A phenylalanine on the face of a helix is the landmark of this site, with a groove running between that helix and a neighbouring strand. The target is a BON domain-containing protein from Chitinophagaceae, possibly just one domain of it, and the binder is a 69-residue minibinder. Every structure here, and every gain, loss or lack of change, is estimated by computation rather than measured.

Target: MSSSDFDKHSEELQEKVRLSREAFEIATQLGMKLRTRFQIADLNVAATIQQELVITGRIKSETEREEIMQFLYTEMPGWHINLNLSSVQE

Starting binder: NSFFNKQFENFLAQIVEAILEVLGGGGITEELALSIIKEAAEEVEEEVQPEQPDKFTEKAIKAVKEAAQ

A model of the two together, with the target as the first chain:
Amino acid sequence: MSSSDFDKHSEELQEKVRLSREAFEIATQLGMKLRTRFQIADLNVAATIQQELVITGRIKSETEREEIMQFLYTEMPGWHINLNLSSVQE
Amino acid sequence: NSFFNKQFENFLAQIVEAILEVLGGGGITEELALSIIKEAAEEVEEEVQPEQPDKFTEKAIKAVKEAAQ
């Protein structure tokens, strides 16, 4: 029997790698857009192959969180968004 | 800068996670897993130009080697 069993598992892993590369691109581009539009300290944007976004950082006020969430809903339809922003409150 | 370094690290962590799911089930060899990490890191490294990319790549390789034992 054959290297085709390895080829099948390799193809499945390569598909996961391709999806991870896409998630990476999306997270990176989104993070650059967020950095341009908002004042978010220590911004981290992570995206998964299951279309989940986890965004962390520090913002100046709760009003900015709402603006960011609306922006994300517009930019990332269909994604599950976990927005973990803390307010500086100063 | 720190944003791009973190993006590189996040990417490699995701690659390692995918590899470990398949490696633990015996679906690929260690040799294939390591080659995938190195190629993925090299490709993304040119895109985001992280600082000290070898440190993150070596960490990913070590994680896979330890799991393969």

That phenylalanine is target F24, initially contacted by binder Q7, F11, V44 and V48. The binder's first helix supplies most of the interface, assisted by a loop and the second helix. Each mutant is built on, and compared with, the best design so far, called the incumbent. Substitutions always refer to the binder.

## Mutant 1: Q7N, F8L, E47M

Binder Q7 lies against target F24 and hydrogen-bonds to T28. Binder F8 has no steady contact, and binder E47 forms a salt bridge with target R21.

The result is a large predicted loss, with no reliable pose. The shorter asparagine may fall short of target T28, but the three substitutions cannot be judged separately.

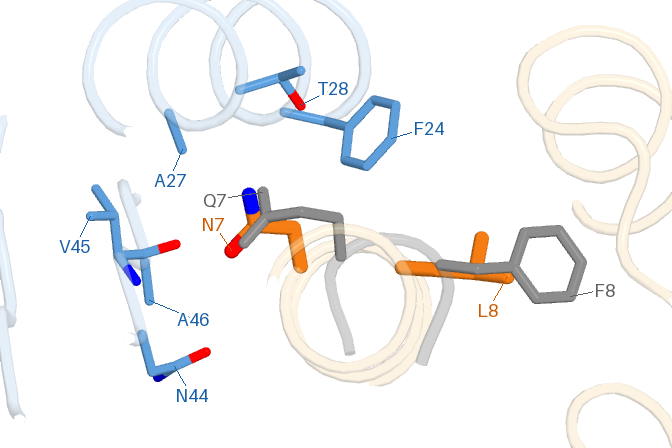
Q7N and F8L near target F24, A27 and T28, with old side chains gray, new ones orange and target residues blue. Dashes in these pictures mark polar contacts in a single prediction; the text counts only contacts that most of the models share.

## Mutant 2: Q7L, I19V, I37V

Binder Q7, the hydrogen-bond partner of target T28, becomes leucine. Binder I19, which rests on target L13, and I37, which has no steady partner, each lose a methyl group.

This mutant outperforms the start in silico and becomes the incumbent. L7 packs against target A27 and T28, while V19 keeps its predecessor's contact. Binder N10 gains a hydrogen bond to the backbone of target V45 and packs on A46, although binder F3 leaves target T28. Leucine plausibly suits the methyl groups of alanine and threonine, but its contribution is not isolated.

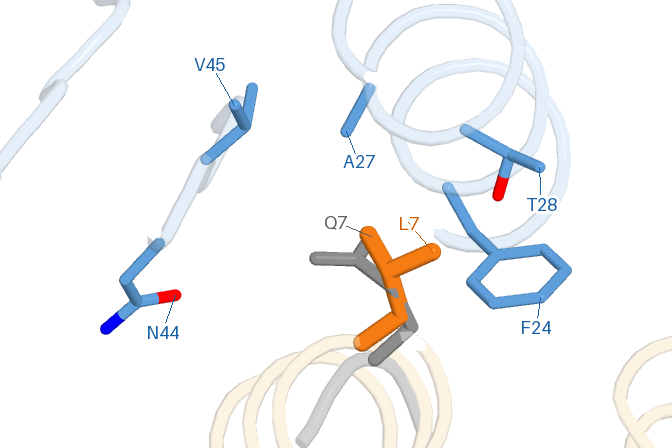
Q7L among target F24, A27 and T28.

## Mutant 3: F3R, F4V

At the start of the first helix, binder F3 covers target G31, M32 and R35, while binder F4 only grazes target R35.

The pair is predicted to be severely damaging, and no dependable complex emerges. Glycine leaves room for a flat ring to approach the target helix; arginine probably fits less well and brings positive charge toward target R35.

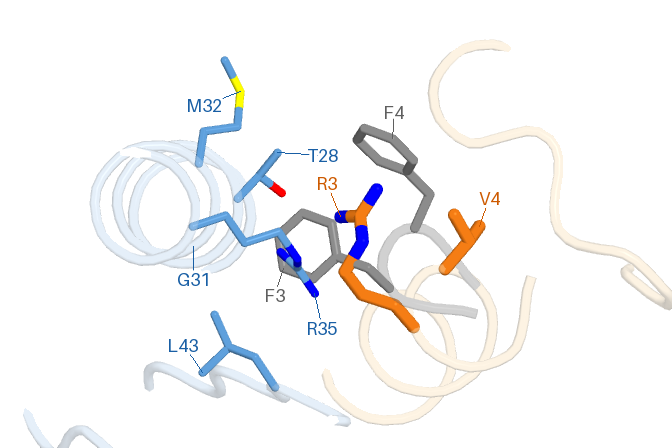
F3R and F4V beside target G31, M32 and R35.

## Mutant 4: F11Y, V48Y

Binder F11 lies across target S20, R21 and F24. Binder V48 meets target F24 from the second helix.

The mutant underperforms in silico. Y11 keeps the same partners, and Y48 adds packing and a hydrogen bond with target E25. However, binder K6 loses its hydrogen bond to the backbone of target D42, and binder Q14 stops packing on target S20. The bulkier residues may shift the binder, so new local contacts need not mean a better design.

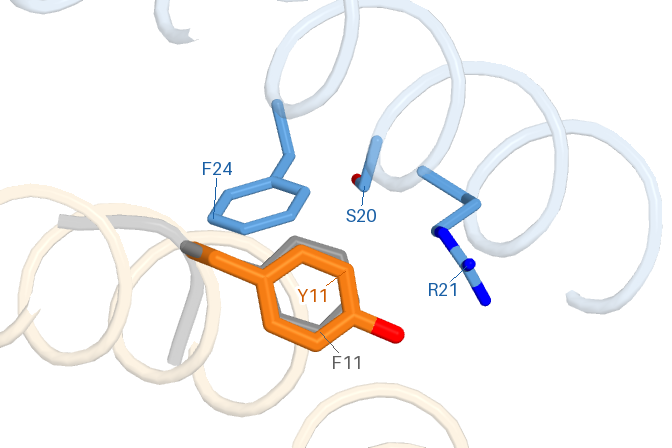
F11Y against target S20, R21 and F24.

## Mutant 5: K6A, F11D

Binder K6 bonds to the backbone of target D42 and leans on N44. Binder F11 is the ring beside target F24.

A large predicted loss follows, without a trustworthy pose. Alanine cannot make the lysine's hydrogen bond, and aspartate puts a charge where a ring was packed, so either could be responsible.

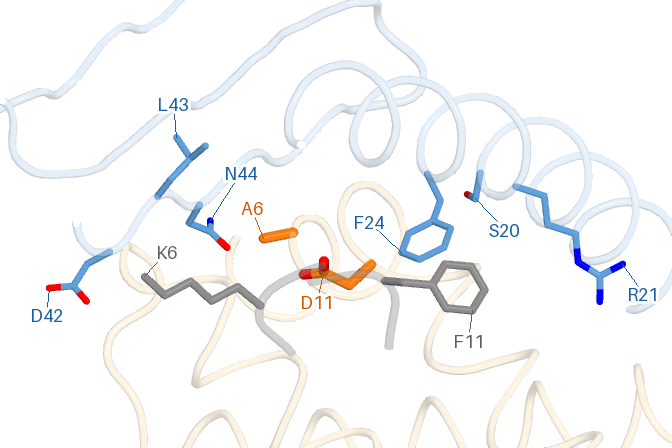
F11D near target S20, R21 and F24, and K6A near target D42 and N44.

## Mutant 6: F11M, L32R, E47M

Binder F11 gives up its ring at target F24, and binder E47 its charge at target R21. Binder L32, in the second helix, has no steady contact.

The combination falls far behind in silico and has no convincing placement. Flexible methionine may be a poor stand-in for a flat ring, though the accompanying charge changes cloud that inference.

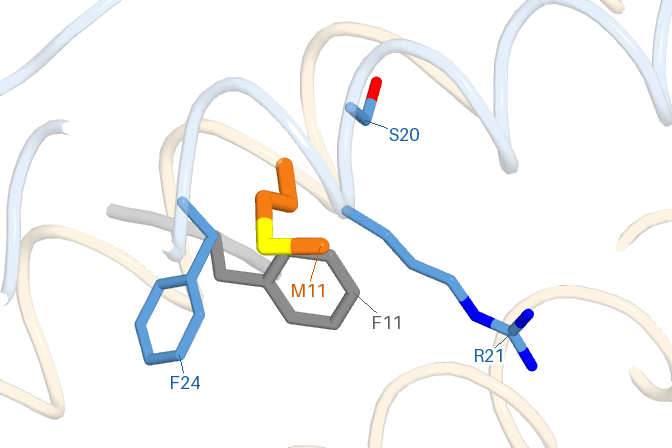
F11M beside target S20, R21 and F24.

## Mutant 7: L7V, Q14L

Binder L7 packs against target A27 and T28. Binder Q14 touches target S20 and hydrogen-bonds to the backbone of I49.

These substitutions are predicted to be highly damaging, leaving the pose uncertain. Valine has less reach than leucine and favors helices less, while leucine at position 14 cannot hydrogen-bond through its side chain. Both may matter.

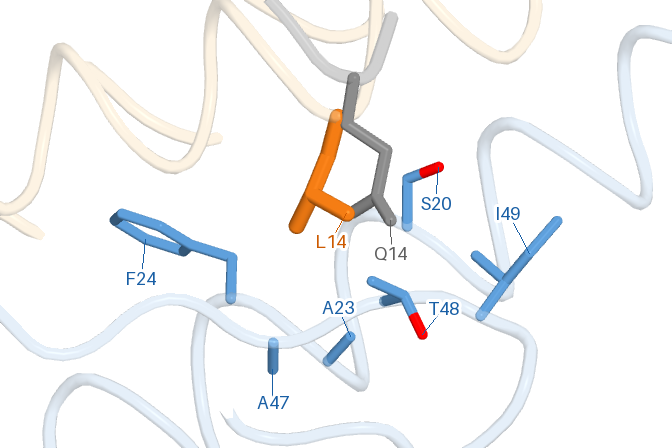
Q14L near target S20, A47 and I49.

## Mutant 8: E21K, G27M

Binder E21 forms a salt bridge with target K16. Binder G27, in the loop, brushes target F6 and H9.

The predicted loss is large, and the binder finds no reliable position. Charge reversal would set lysine against lysine, and replacing glycine may also strain the loop.

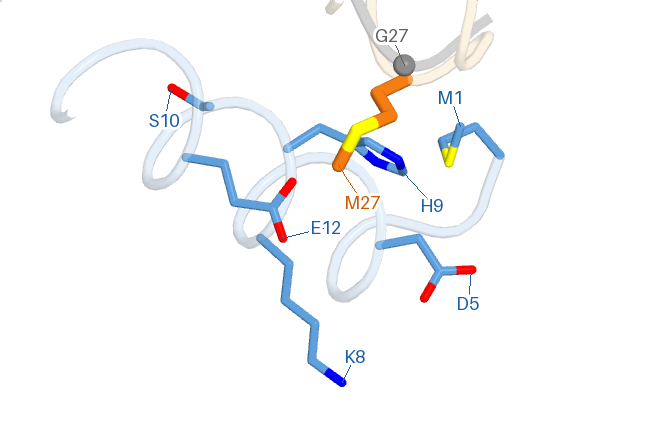
G27M, laid onto the earlier design's pose, near target M1, D5 and H9.

## Mutant 9: N1W, N10Y, E47Q

Binder N1 lightly contacts target R35, and binder E47 pairs with target R21. Binder N10 hydrogen-bonds to target N44 and the backbone of V45, and packs on A46.

This mutant underperforms badly in silico, with no credible pose. A small amide suits the edge of a strand, where tyrosine probably cannot reproduce its bonds, though the other substitutions may contribute.

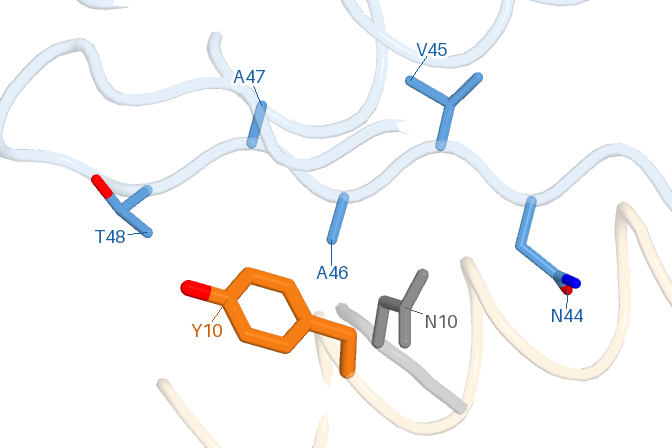
N10Y along target N44, V45 and A46.

## Mutant 10: G26R, K38R

Neither binder G26, in the loop, nor K38, in the second helix, has a steady target contact.

The pair gives a predicted gain and is carried forward. R26 just reaches target H9, and R38 still has no steady partner. These contacts do not explain the gain.

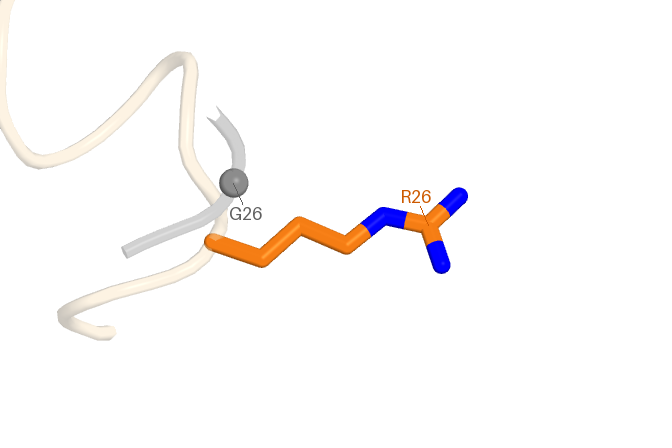
G26R, with no target residue close enough to be drawn.

## Mutant 11: L7Q, R26G, E47I

Binder L7, on target A27 and T28, and binder R26, grazing target H9, revert to their starting residues. Binder E47, paired with target R21, becomes isoleucine.

A large predicted loss results. Q7 returns to target F24 and its hydrogen bond with T28, G26 skims target M1, and I47 skims target E25 with no salt bridge. Binder F3 trades target M32 and L43 for T28, and binder N10 loses its bond to target V45. This partly reverses the rearrangement in mutant 2, suggesting that leucine at position 7 helps seat the helix.

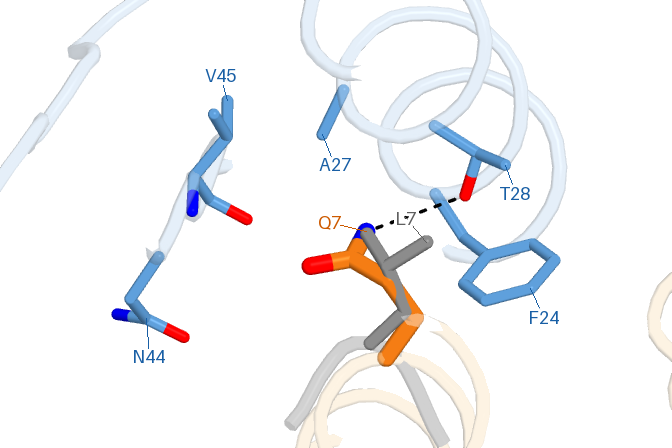
L7Q among target F24, A27 and T28.

## Mutant 12: R26G, L32Y

Binder R26, with its faint contact to target H9, returns to glycine. Binder L32, which has no steady partner, becomes tyrosine.

The combination is predicted to be advantageous and becomes the incumbent. Y32 packs on target F6, S10 and L13 and hydrogen-bonds to target S10 and Q14. Binder I28 also gains contact with target F6, whereas G26 merely brushes target M1. Tyrosine is the likely contributor, offering a ring to the nonpolar residues and a hydroxyl to the polar ones, although it is not tested alone.

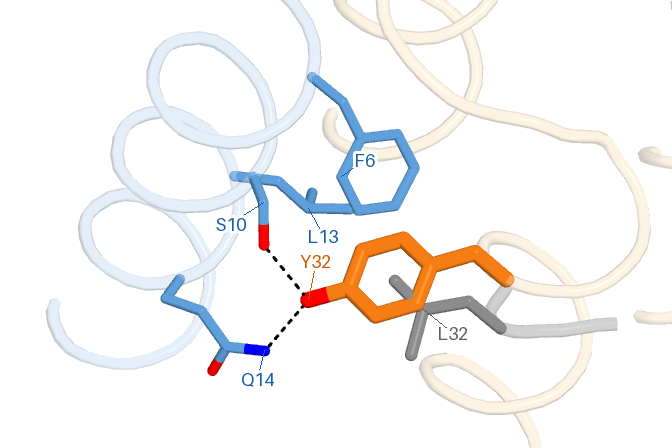
L32Y against target F6, S10, L13 and Q14.

## Mutant 13: A18L, I36V

Binder A18 sits against target K16, and binder I36 against target L13.

The pair is predicted to be tolerated, with no clear change, so the incumbent stays. Both new residues keep those partners. However, binder E21 loses its salt bridge to target K16, and binder V22 loses contact with target E12 and K16. Leucine may displace the lysine, offsetting any extra packing.

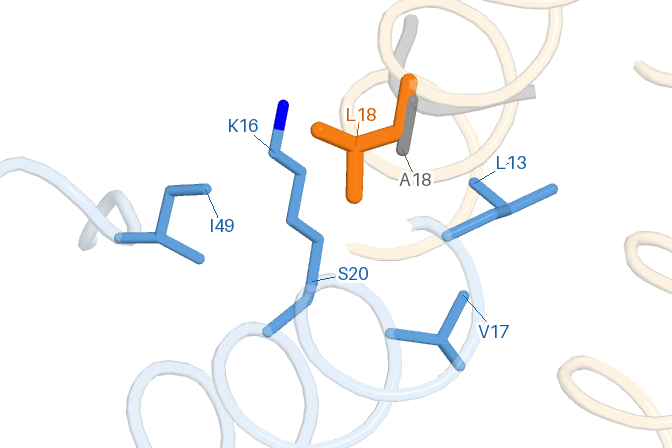
A18L near target K16, V17 and S20.

## Mutant 14: F3D, V22N

Binder F3 now covers target G31, M32, R35 and L43. Binder V22 nestles among target H9, E12, L13 and K16.

The mutant trails far behind in silico and lacks a dependable pose. Polar groups replace nonpolar packing at both ends of the first helix, probably at a cost that the nearby charges cannot repay.

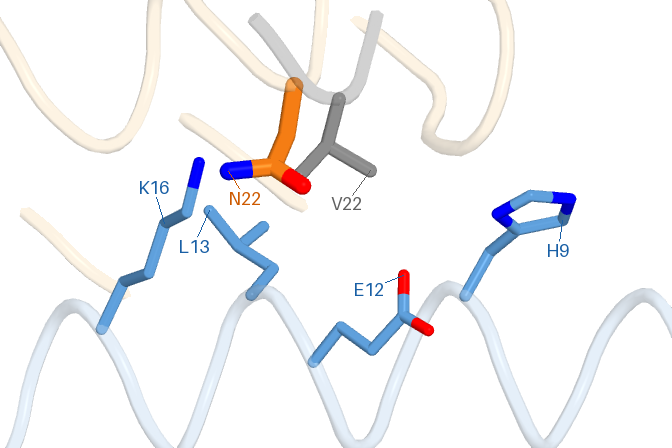
V22N among target H9, E12, L13 and K16.

## Mutant 15: S2T, F4L, N10L

Binder S2 has no steady contact, binder F4 rests on target M32, and binder N10 bonds to target N44 and V45.

Together the substitutions are predicted to be severely damaging, and no reliable complex forms. Leucine is close to asparagine in size but lacks its amide. As in mutant 9, lost bonds to the strand are a plausible cause, though not an isolated one.

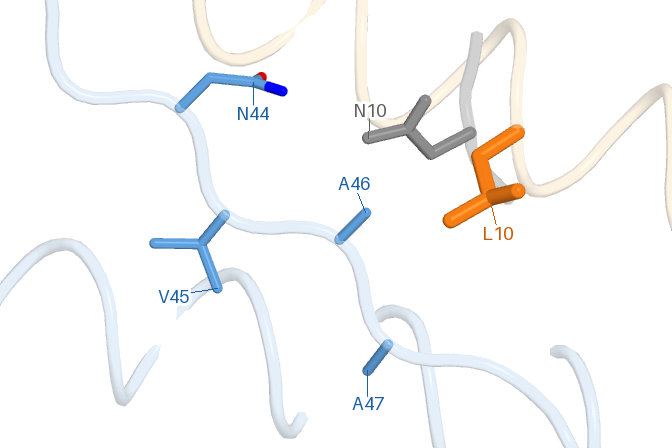
N10L beside target N44, V45 and A46.

## Mutant 16: A18L, V22E

Binder A18 touches target K16, while binder V22 packs among target H9, E12, L13 and K16.

The outcome is a predicted loss. L18 stays on target K16, and E22 keeps target L13 and hydrogen-bonds to H9, but sits near the like charge of target E12. The salt bridge from binder E21 disappears, as does the contact of binder I36 with target L13. Because A18L is tolerated in mutant 13, glutamate is the likelier culprit.

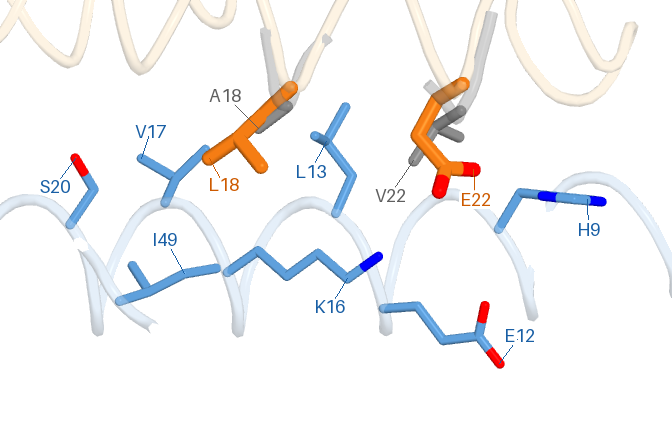
V22E and A18L near target H9, E12, L13 and K16.

## Mutant 17: A18L, V22E, I36V

The same two substitutions, facing target K16 and its neighbours, are joined by a shortening of binder I36, which rests on target L13.

Here the predicted loss is large. L18 contacts target K16 and V17, and E22 bonds to target H9 and touches L13. V36 has no steady contact, and binder V19 also leaves target L13. Farther away, binder F4 moves from target M32 to F24, and binder K6 loses its backbone bond. Only I36V separates this from mutant 16, so a substitution tolerated earlier appears costly once neighbouring packing is disturbed.

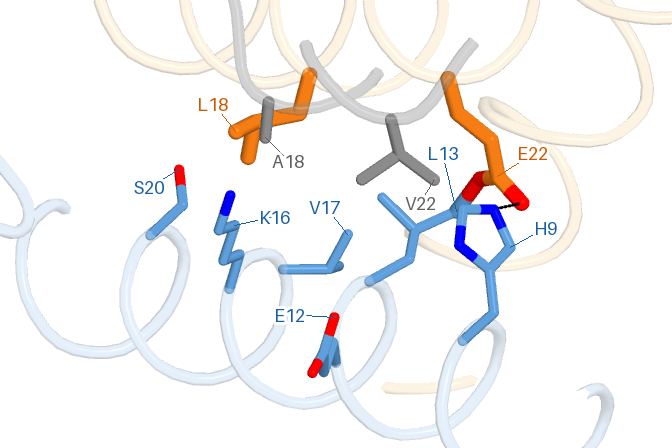
V22E and A18L beside target H9, L13, K16 and V17.

## Mutant 18: F3W, A18K

Binder F3 occupies the patch around target G31 and L43, and binder A18 faces target K16.

This pair underperforms heavily in silico, yielding no convincing pose. Tryptophan may be too large for the patch, and the new lysine may repel target K16.

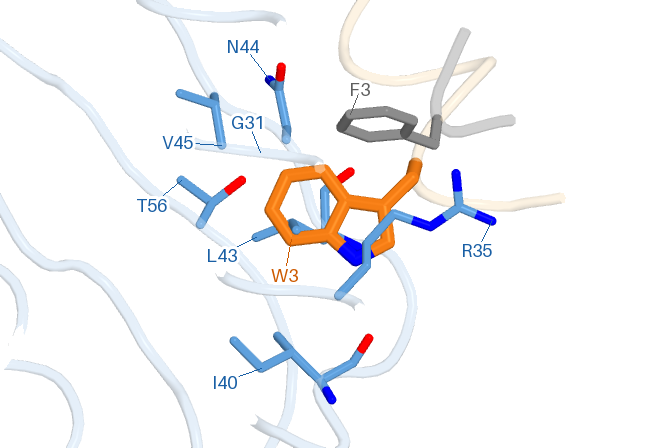
F3W, laid onto the earlier design's pose, near target G31, R35 and L43.

## Mutant 19: G24A, E47I

Binder G24 ends the first helix without a steady contact. Binder E47 pairs with target R21 but also lies near the like charge of target E25.

The substitutions are predicted to be tolerated, with no clear advantage, and are not kept. A24 remains without a partner, while I47 packs on target F24. Binder Q14 loses a hydrogen bond to target S20, and binder V44 leaves target R21. New packing and relief of repulsion may balance the lost salt bridge, which makes E47I an unlikely sole cause of the loss in mutant 11.

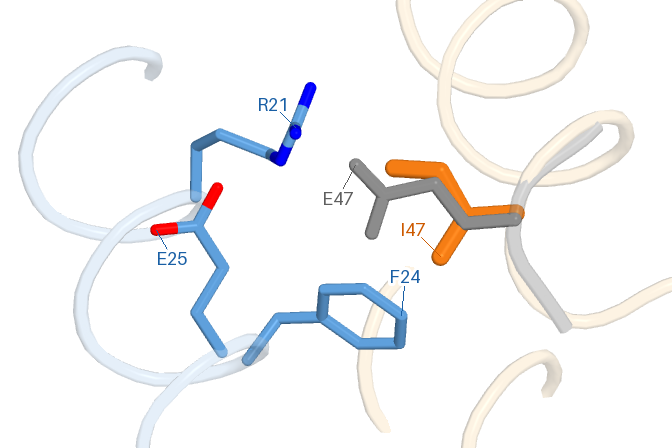
E47I near target R21, F24 and E25.

## The resulting design

The overall best is mutant 12, which carries Q7L, I19V, L32Y, I37V and K38R. It far outperforms the start in silico, and its modelled interface is confident.

Final binder: NSFFNKLFENFLAQIVEAVLEVLGGGGITEEYALSIVREAAEEVEEEVQPEQPDKFTEKAIKAVKEAAQ

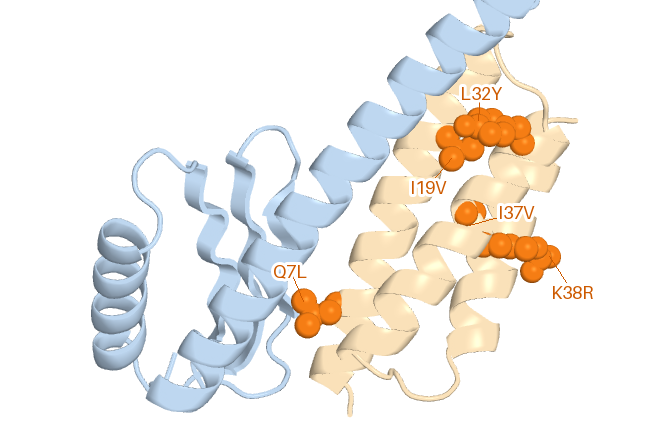
The final complex, with the target pale blue, the binder pale orange and side chains that differ from the start as orange spheres.

## What this target wants

The predictions favor a mostly nonpolar face on the first helix: phenylalanine at binder position 3 over target G31 and M32, leucine at 7 on target A27 and T28, and phenylalanine at 11 beside target F24. Around target L13 they favor aliphatic residues at binder positions 19, 22 and 36, with a tyrosine at 32 that both packs and hydrogen-bonds.

Polar residues are favored where they have specific partners: binder K6 and N10 toward target D42, N44 and V45, binder Q14 by target S20, and binder E21 opposite target K16. Binder E43 and E47 pair with target R21, though position 47 can accept isoleucine.

The predictions argue against charged or polar replacements at binder positions 3, 11 and 22, bulky or nonpolar ones at 10, and positive charge facing target K16. Since every mutant combines substitutions, these preferences are firmer as a pattern than at any single position.